The target is a DUF192 domain-containing protein from Eubacteriales. Its site consists of a short helix, bearing both hydrophobic and basic side chains, and the neighbouring loops.

Target sequence: MKIIKVQRIITANTFLKRLRGYMFTEKPNIKEVLILEDCSSIHTFNMKFELDVLFLDEDDRVIKVLRGLKRRKIIPTVLDCVKVVEAASPLFSSVEPNECIRFEKND

Starting design, an 88-residue helical minibinder: MEEIRRALRIYQAMINIMYGEDPDVFLENFENDFDDEDEEILQEIIRFFRAIRNGDNGGDGDTKIEFFRLLIKISFQKLRDIIRNELQ

In silico complex, binder last:
């Protein structure tokens, strides 16, 4: 189990929040993750910064990690993925596939 | 079920806009259905649709028709994810 400590955790639990992701959003100035619940795909259209992305299965195990994902990409559905986590690069630079991940908010 | 119905309405509205419907009709159909954050997101998407339709290209190379197609595809993928989870 790898614990990643961040300053802010945002949960996208509606269709529109998941569709938006970080679209039209300025790069966070703190360590932040955006957790897309019930999600298996992503896009980077209209992004203002490069993304690190984790695709997690139901056990919070990393199926796929993408680092420095540039603008105007669509990543189609990842098999067995139930949750996607997005962050500004390079937050997930040390995360590897098959690691189990937990996020904890710093005080 | 409520989330699925709402997502389907949004998806259908996006398709209608792609085929020429006025985005303001979309806004009128969804009044009072959203929390404040979702309403803000909806307004951002609508402003983007209006800019594309009026020829105000955002200056980074996306074509109008290709972007509409991709946004519809992305919306369908997200809708499918919701439906899969709700039916379990």
């Amino acid at each position: 189990m790898k614990i990643i400590k961040v300053q802010r955790i945002i949960t996208a639990n509606t269709f529109l929040k998941r569709l938006r992701g970080y679209m039209f959003t300025e790069k966070p100035n703190i360590k932040e993750v955006l957790i897309l619940e019930d999600c298996s795909s992503i896009h980077t259209f209209n992004m203002k910064f490069e993304l690190d992305v984790l695709f997690l299965d139901e056990d919070d195990r990393v199926i796929k990690v993408l680092r420095g994902l540039k603008r105007r990409k669509i990543i189609p559905t990842v098999l067995d993925c139930v949750k996607v986590v997005e962050a500004a690069s390079p937050l997930f630079s040390s995360v590897e596939p098959n690691e189990c991940i937990r996020f904890e908010k710093n005080d | 079920m409520e989330e699925i119905r709402r997502a389907l309405r949004i998806y259908q509205a996006m398709i209608n806009i792609m085929y020429g419907e006025d985005p303001d009709v979309f806004l009128e159909n969804f009044e009072n259905d959203f929390d404040d954050e979702d309403e803000e997101i909806l307004q951002e998407i609508i402003r983007f649709f209006r800019a594309i339709r009026n020829g105000d290209n955002g200056g980074d190379g996306d074509t109008k028709i290709e972007f509409f197609r991709l946004l519809i595809k992305i919306s369908f993928q997200k809708l499918r994810d919701i439906i899969r989870n709700e039916l379990q």

Every structure and outcome here is computed by a prediction model, and none is measured. Initially, binder helices 1, 3 and 4 cover target Phe15, Leu16 and Leu19, while acidic binder residues pair with target Lys17 and Arg20. Each round applies swaps to the working design, the best binder so far, and is judged against it.

## Round 1

With F48W, D60S, K78H and R80I, the modelled interface improves. In binder helix 3, Trp48 keeps its contacts with target Phe24 and Asn46 through a larger ring. In helix 4, His78 stays against target Phe15 and Leu19 but loses the lysine's contacts with Arg18, Cys39 and Ser41, and binder Ile80 gives up a hydrogen bond to target Thr77. Loop position 60 has no steady contact either way. Elsewhere, binder Phe67 reaches target Arg72 and binder Leu71 reaches target Leu19. No single swap can be credited, and all four are carried forward.

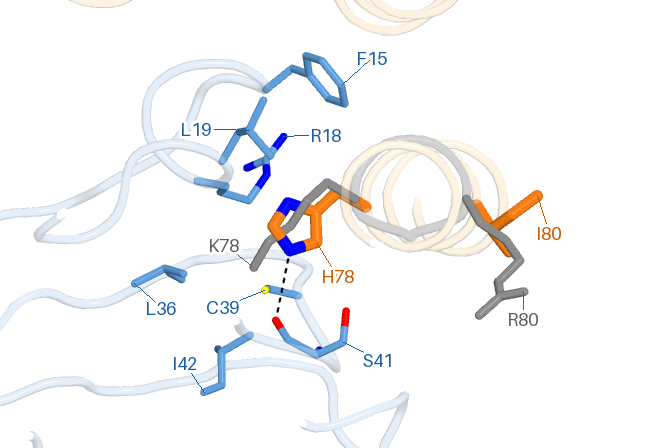
K78H and R80I near target Phe15, Arg18, Leu19 and Ser41, with old side chains gray, new ones orange and target residues blue. Only one of the repeated predictions is pictured each time, with dashes for its possible hydrogen bonds; the description keeps to bonds found in a majority of the models.

## Round 2

T63E lowers predicted affinity and is dropped. The binder's loop threonine has no steady partner, whereas glutamate grazes target Arg72, which loses its contact with binder Phe67. A glancing approach of opposite charges may not repay that lost packing.

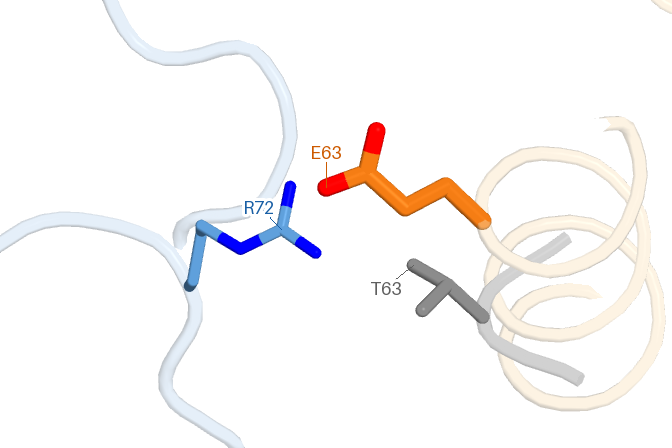
T63E beside target Arg72.

## Round 3

D38F, S75G, I82M and N85F together come out far behind in the prediction and are discarded. The model cannot place this binder reliably, so explanations rest on the old contacts. Phenylalanine cannot reproduce binder Asp38's hydrogen bond to target Thr14 or its salt bridge to Lys17. The helix 4 swaps alter contacts with target Phe15 and target Asp38, and glycine may also loosen the helix.

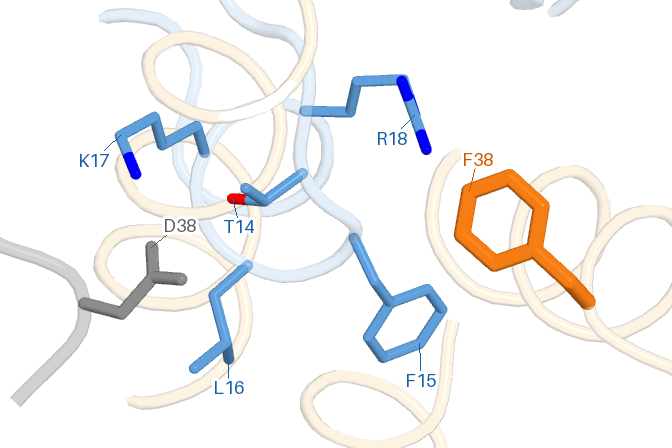
D38F, laid onto the earlier pose, with target Thr14, Leu16 and Lys17.

## Round 4

After E37S, I74R and L79A, the binder is much less likely to bind, by the model, and the working design stands. The variant's placement is uncertain. Binder Ile74 had rested against target His43 and Ile74, where a long, charged arginine may fit poorly. The other swaps shorten side chains that met target Lys17 and, marginally, Phe15.

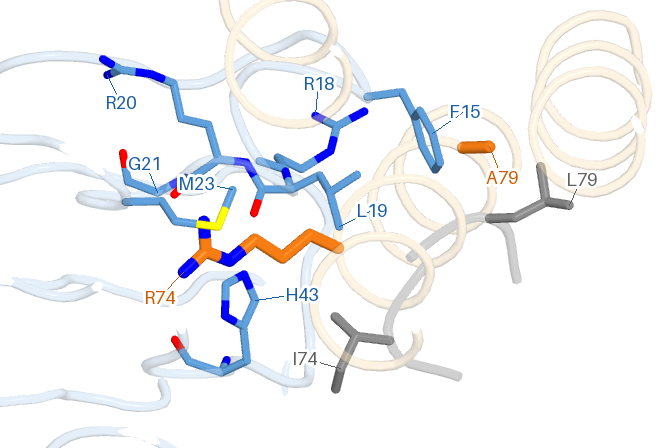
I74R and L79A, superimposed on the earlier pose, with target Phe15, Leu19 and His43.

## Round 5

Predicted affinity falls sharply with E44K, G61P, Q77L and H78F, and none is kept. No dependable arrangement emerges. Reversing the charge of binder Glu44 plausibly turns its salt bridge with target Arg20 into repulsion. However, the set also restricts a binder loop, removes a hydrogen-bonding partner for target Thr77 and changes the ring beside target Phe15.

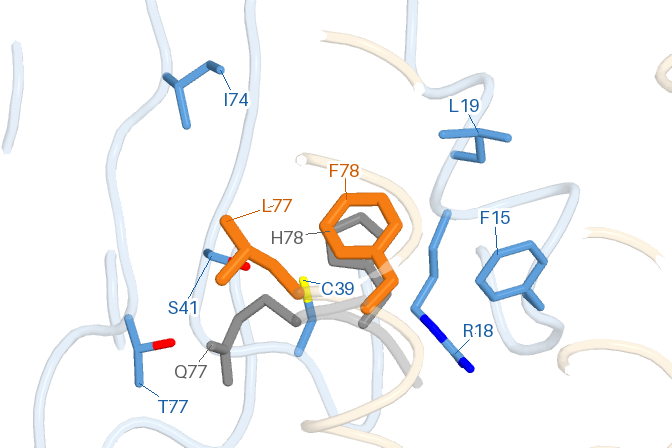
H78F and Q77L with target Phe15, Leu19, Ser41 and Thr77.

## Round 6

D35K, E44Q, Q77L and L79A make the modelled interface deteriorate severely and are set aside. Binder Asp35 and Glu44 had formed salt bridges with target Lys17 and Arg20. Losing both acids beside this basic helix may explain why the model finds no settled position for the binder.

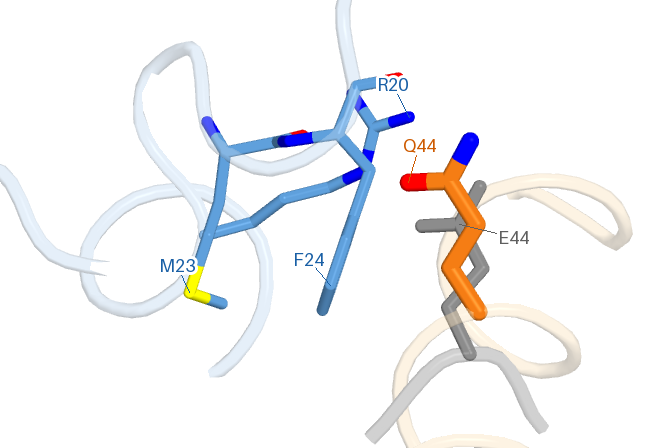
E44Q, laid onto the earlier pose, with target Arg20, Met23 and Phe24.

## Round 7

The variant carrying R9K, L42A, F67Y and I82E trails far behind in the prediction and is dropped. Its docking is unresolved. Binder position 82 puts a charge where isoleucine covered target Phe15, and position 67 adds a hydroxyl to a ring that lay against target Phe45 and Arg72. Either could be costly, as could shortening binder Leu42.

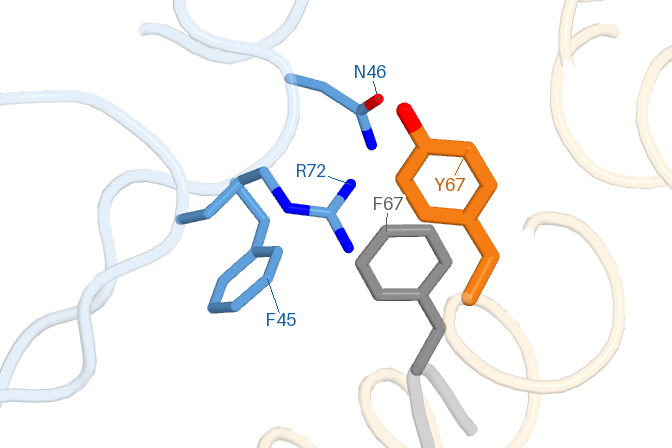
F67Y with target Phe45, Asn46 and Arg72.

## Round 8

Combining I74T, Q77L, D81Q and I82E greatly decreases predicted affinity, leaving the working design unchanged. All lie in binder helix 4, and their new contacts cannot be assigned. Two isoleucines that met target His43, Ile74 and Phe15 become polar or charged, which probably erodes the helix's hydrophobic face.

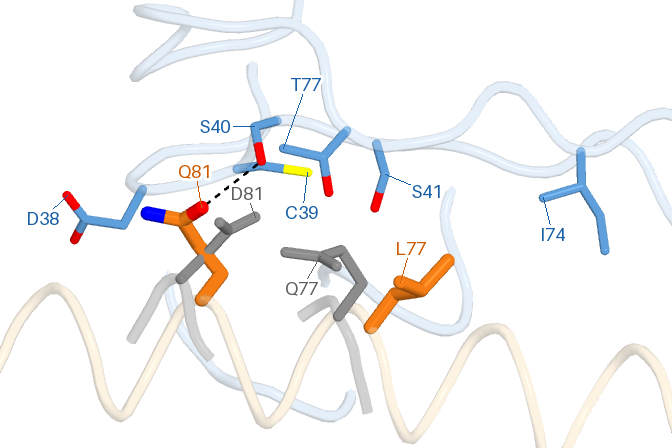
D81Q and Q77L with target Cys39, Ser40, Ser41 and Thr77.

## Round 9

I10V alone increases predicted affinity and joins the working design. In binder helix 1, valine contacts target Phe15 and Leu16 as isoleucine did, with one carbon fewer. Farther away, binder Asp62 gains a salt bridge with target Arg71. The smaller side chain may let the binder settle differently, but the local contacts do not explain the gain.

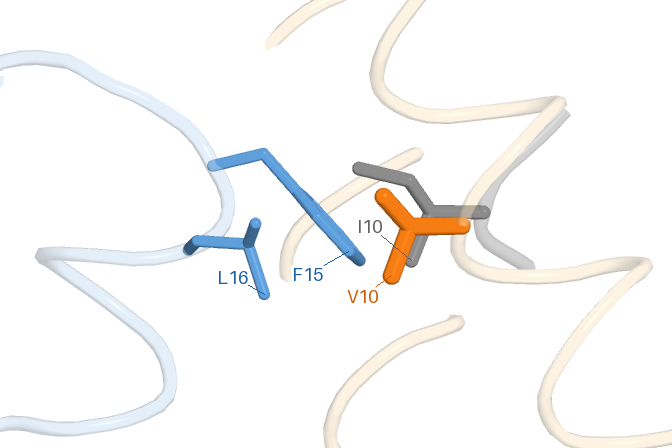
I10V beside target Phe15 and Leu16.

## Round 10

With M18L, D81Q and I82E, the modelled interface deteriorates greatly, and the swaps are rejected. Binder Glu82 trades packing against target Phe15 for a salt bridge with Arg18, while binder Glu3 loses its own bridge to that arginine. Hydrophobic contact thus seems to be spent for no net ion pair. Binder Gln81 still hydrogen-bonds to target Ser40 but loses Cys39 and the backbone bond, and binder position 18 remains without a steady partner.

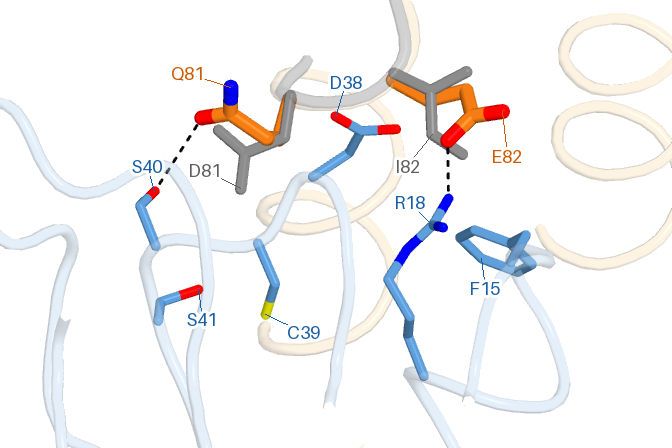
D81Q and I82E with target Phe15, Arg18 and Ser40.

## Round 11

By the model, L42A makes binding far less likely, so the leucine stays. Both side chains only brush target Leu16, yet binder Glu44, Trp48 and Gly61 lose contacts with target Phe24, Asn46 and Arg72, respectively. Leu42 may therefore support helix 3 from within the binder. This swap could also account for the round 7 result.

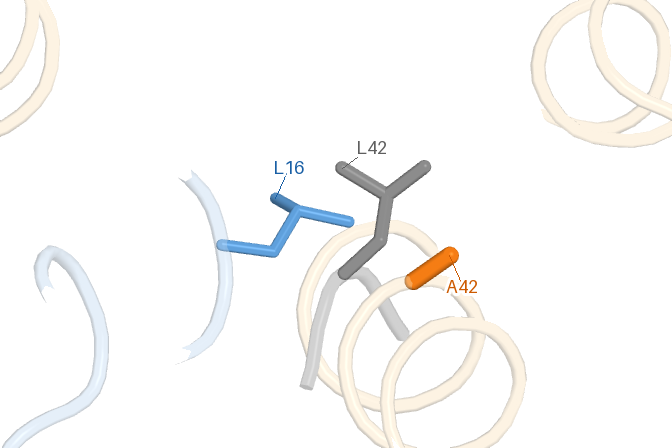
L42A near target Leu16.

## Round 12

E3Q, V10N and I41L bring a steep drop in predicted affinity and are not retained. The binder's position becomes indeterminate. Glutamine lacks the charge that paired with target Arg18, asparagine puts a polar amide where valine met target Phe15 and Leu16, and leucine reshapes a contact spanning target Leu16, Lys17 and Arg20.

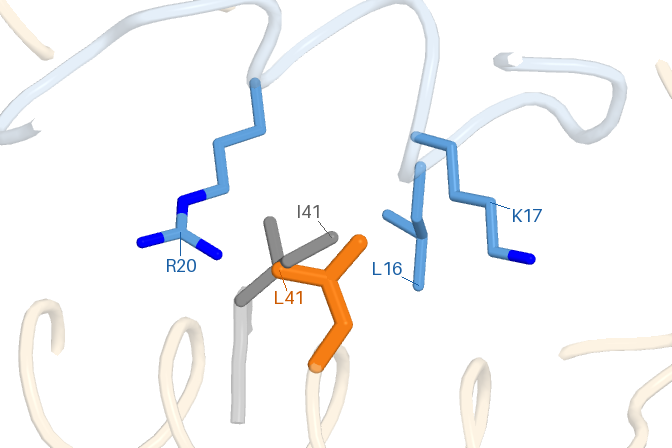
I41L with target Leu16, Lys17 and Arg20.

## Round 13

The set W48F, F67R, L71F and N85K comes out behind in the prediction and is dropped. Binder Arg67 loses the ring's contacts with target Phe45 and Arg72, perhaps partly through charge repulsion, and the binder loop at Gly61 and Asp62 loses hydrogen bonds. These losses may outweigh a new salt bridge from binder Lys85 to target Asp38. Binder Phe48 and Phe71 retain their predecessors' partners.

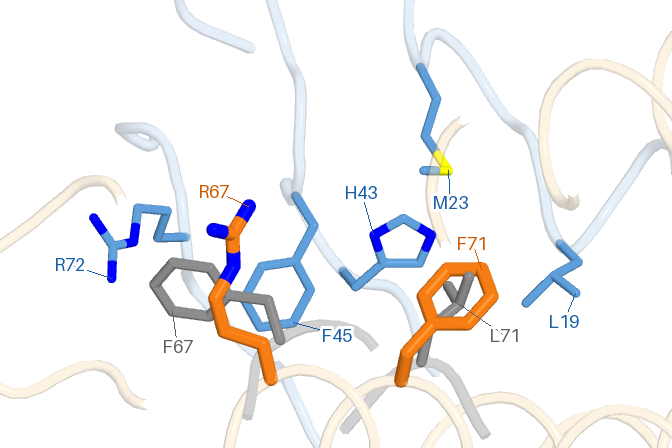
L71F and F67R with target Leu19, Met23, His43, Phe45 and Arg72.

## Round 14

M14Y, D35Y, E44K and W48N leave the binder far less likely to bind, by the model, and all are discarded. No reliable complex is predicted. The acidic partners of target Lys17 and Arg20 disappear again, a bulkier residue replaces the methionine on target Leu19, and target Phe24 loses its aromatic neighbour. Their effects cannot be separated.

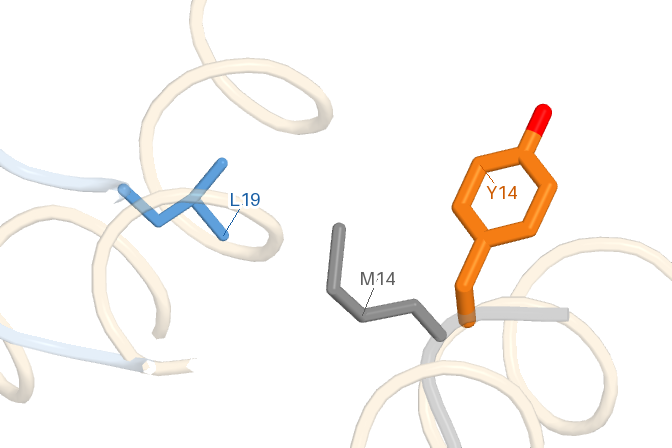
M14Y, superimposed on the earlier pose, beside target Leu19.

## Round 15

Predicted affinity decreases steeply under E3D, D35M and E44N, so the working design holds. With placement uncertain, the likely cost is electrostatic: the binder's partners for target Lys17 and Arg20 become neutral, and the shorter Asp3 may not reach target Arg18.

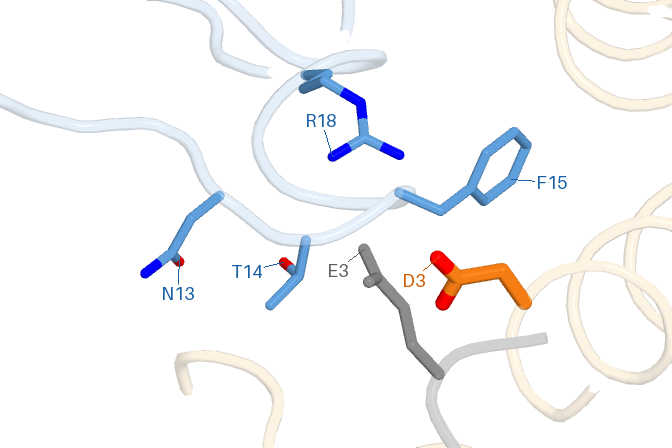
E3D with target Thr14, Phe15 and Arg18.

## Round 16

L70E, Q77L and D81Q, all in binder helix 4, come out ahead in the prediction and are carried forward. Glu70 retains contact with target Phe45 and Ile74, presumably through its methylene groups. Leu77 rests on target Ser41, which glutamine only skimmed, and Gln81 keeps a hydrogen bond to target Ser40. Binder Ile74 shifts onto target Ser41 and Ile42, suggesting a closer fit along this loop. Q77L and D81Q both appeared in losing sets, so their companions may have caused those losses.

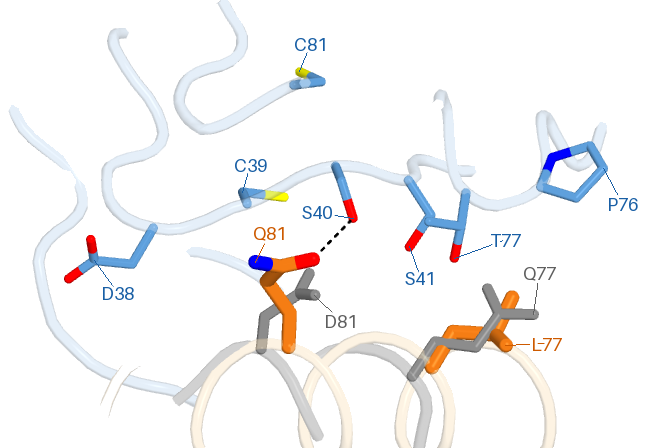
D81Q and Q77L with target Cys39, Ser40, Ser41 and Thr77.

## Round 17

V10A, F67L and Q81M cause a large deterioration of the modelled interface and are rejected. Binder Ala10 and Leu67 keep their partners but offer less surface. Binder Met81 lies along target Asp38, Cys39 and Ser40 without the glutamine's hydrogen bond, and binder Asp62 loses its bonds to target Asn46 and Arg72. Thinner packing and lost polar pairing may both contribute.

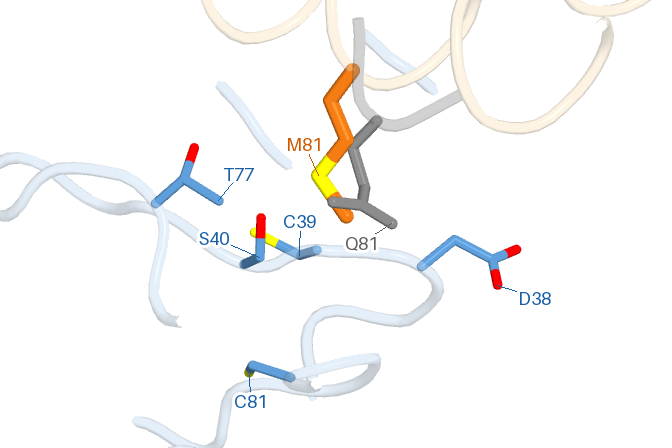
Q81M with target Asp38, Cys39 and Ser40.

## Round 18

With I41G, E44D and F67R, the variant falls far behind in the prediction and is not adopted. The model gives it no trustworthy orientation. Glycine removes the helix 3 side chain that met target Leu16, Lys17 and Arg20, aspartate shortens the reach toward that arginine, and the ring beside target Phe45 and Arg72 again becomes a positive charge.

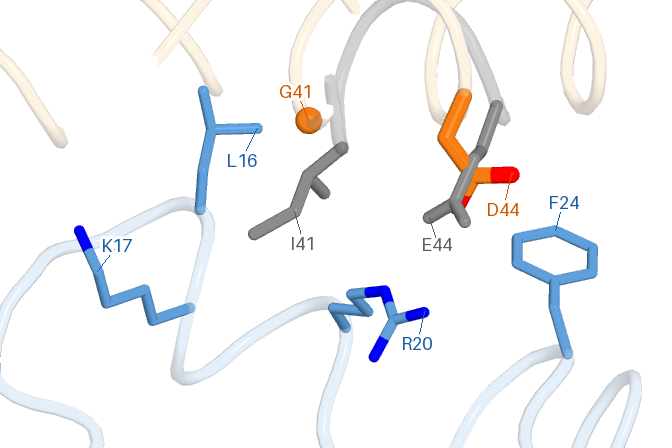
I41G and E44D, laid onto the earlier pose, with target Leu16, Lys17, Arg20 and Phe24.

## The resulting design

The best design is that of round 16, far ahead of the start in the prediction. It carries I10V, F48W, D60S, L70E, Q77L, K78H, R80I and D81Q.

Final sequence: MEEIRRALRVYQAMINIMYGEDPDVFLENFENDFDDEDEEILQEIIRWFRAIRNGDNGGSGDTKIEFFRELIKISFLHLIQIIRNELQ

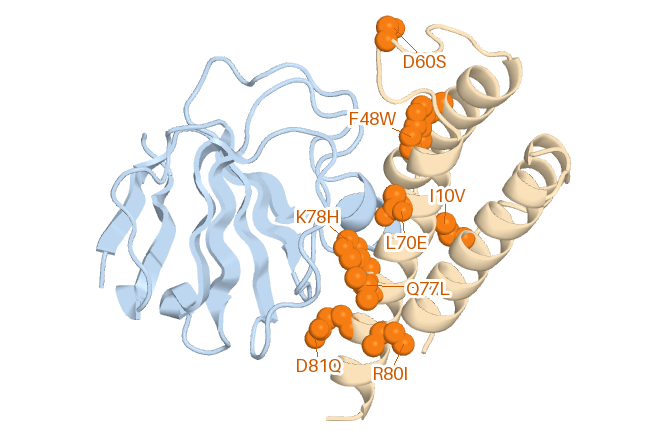
The final complex, with the target pale blue, the binder pale orange and side chains that differ from the start as orange spheres.

The predictions favor hydrophobic cover for target Phe15, Leu16 and Leu19, supplied by binder Val10, Met14, Ile41, Leu71 and Ile82, with valine preferred to isoleucine at position 10. Around this patch they favor acids: binder Glu3 for target Arg18, binder Asp35 and Asp38 for target Lys17, and binder Glu44 for target Arg20. Along the target's loops, the favored design places aromatic rings at binder positions 48 and 67, against target Phe24 and Phe45, and a hydrogen-bonding side chain at 81 for target Ser40.

Single swaps argue against trimming binder Leu42 to alanine or placing glutamate at 63, although neither position makes much direct contact. With less certainty, because the swaps came in groups, the predictions also disfavor neutralizing or reversing the binder's acids that face the basic helix, removing the side chain at 41, and introducing charge at 67, 74 or 82.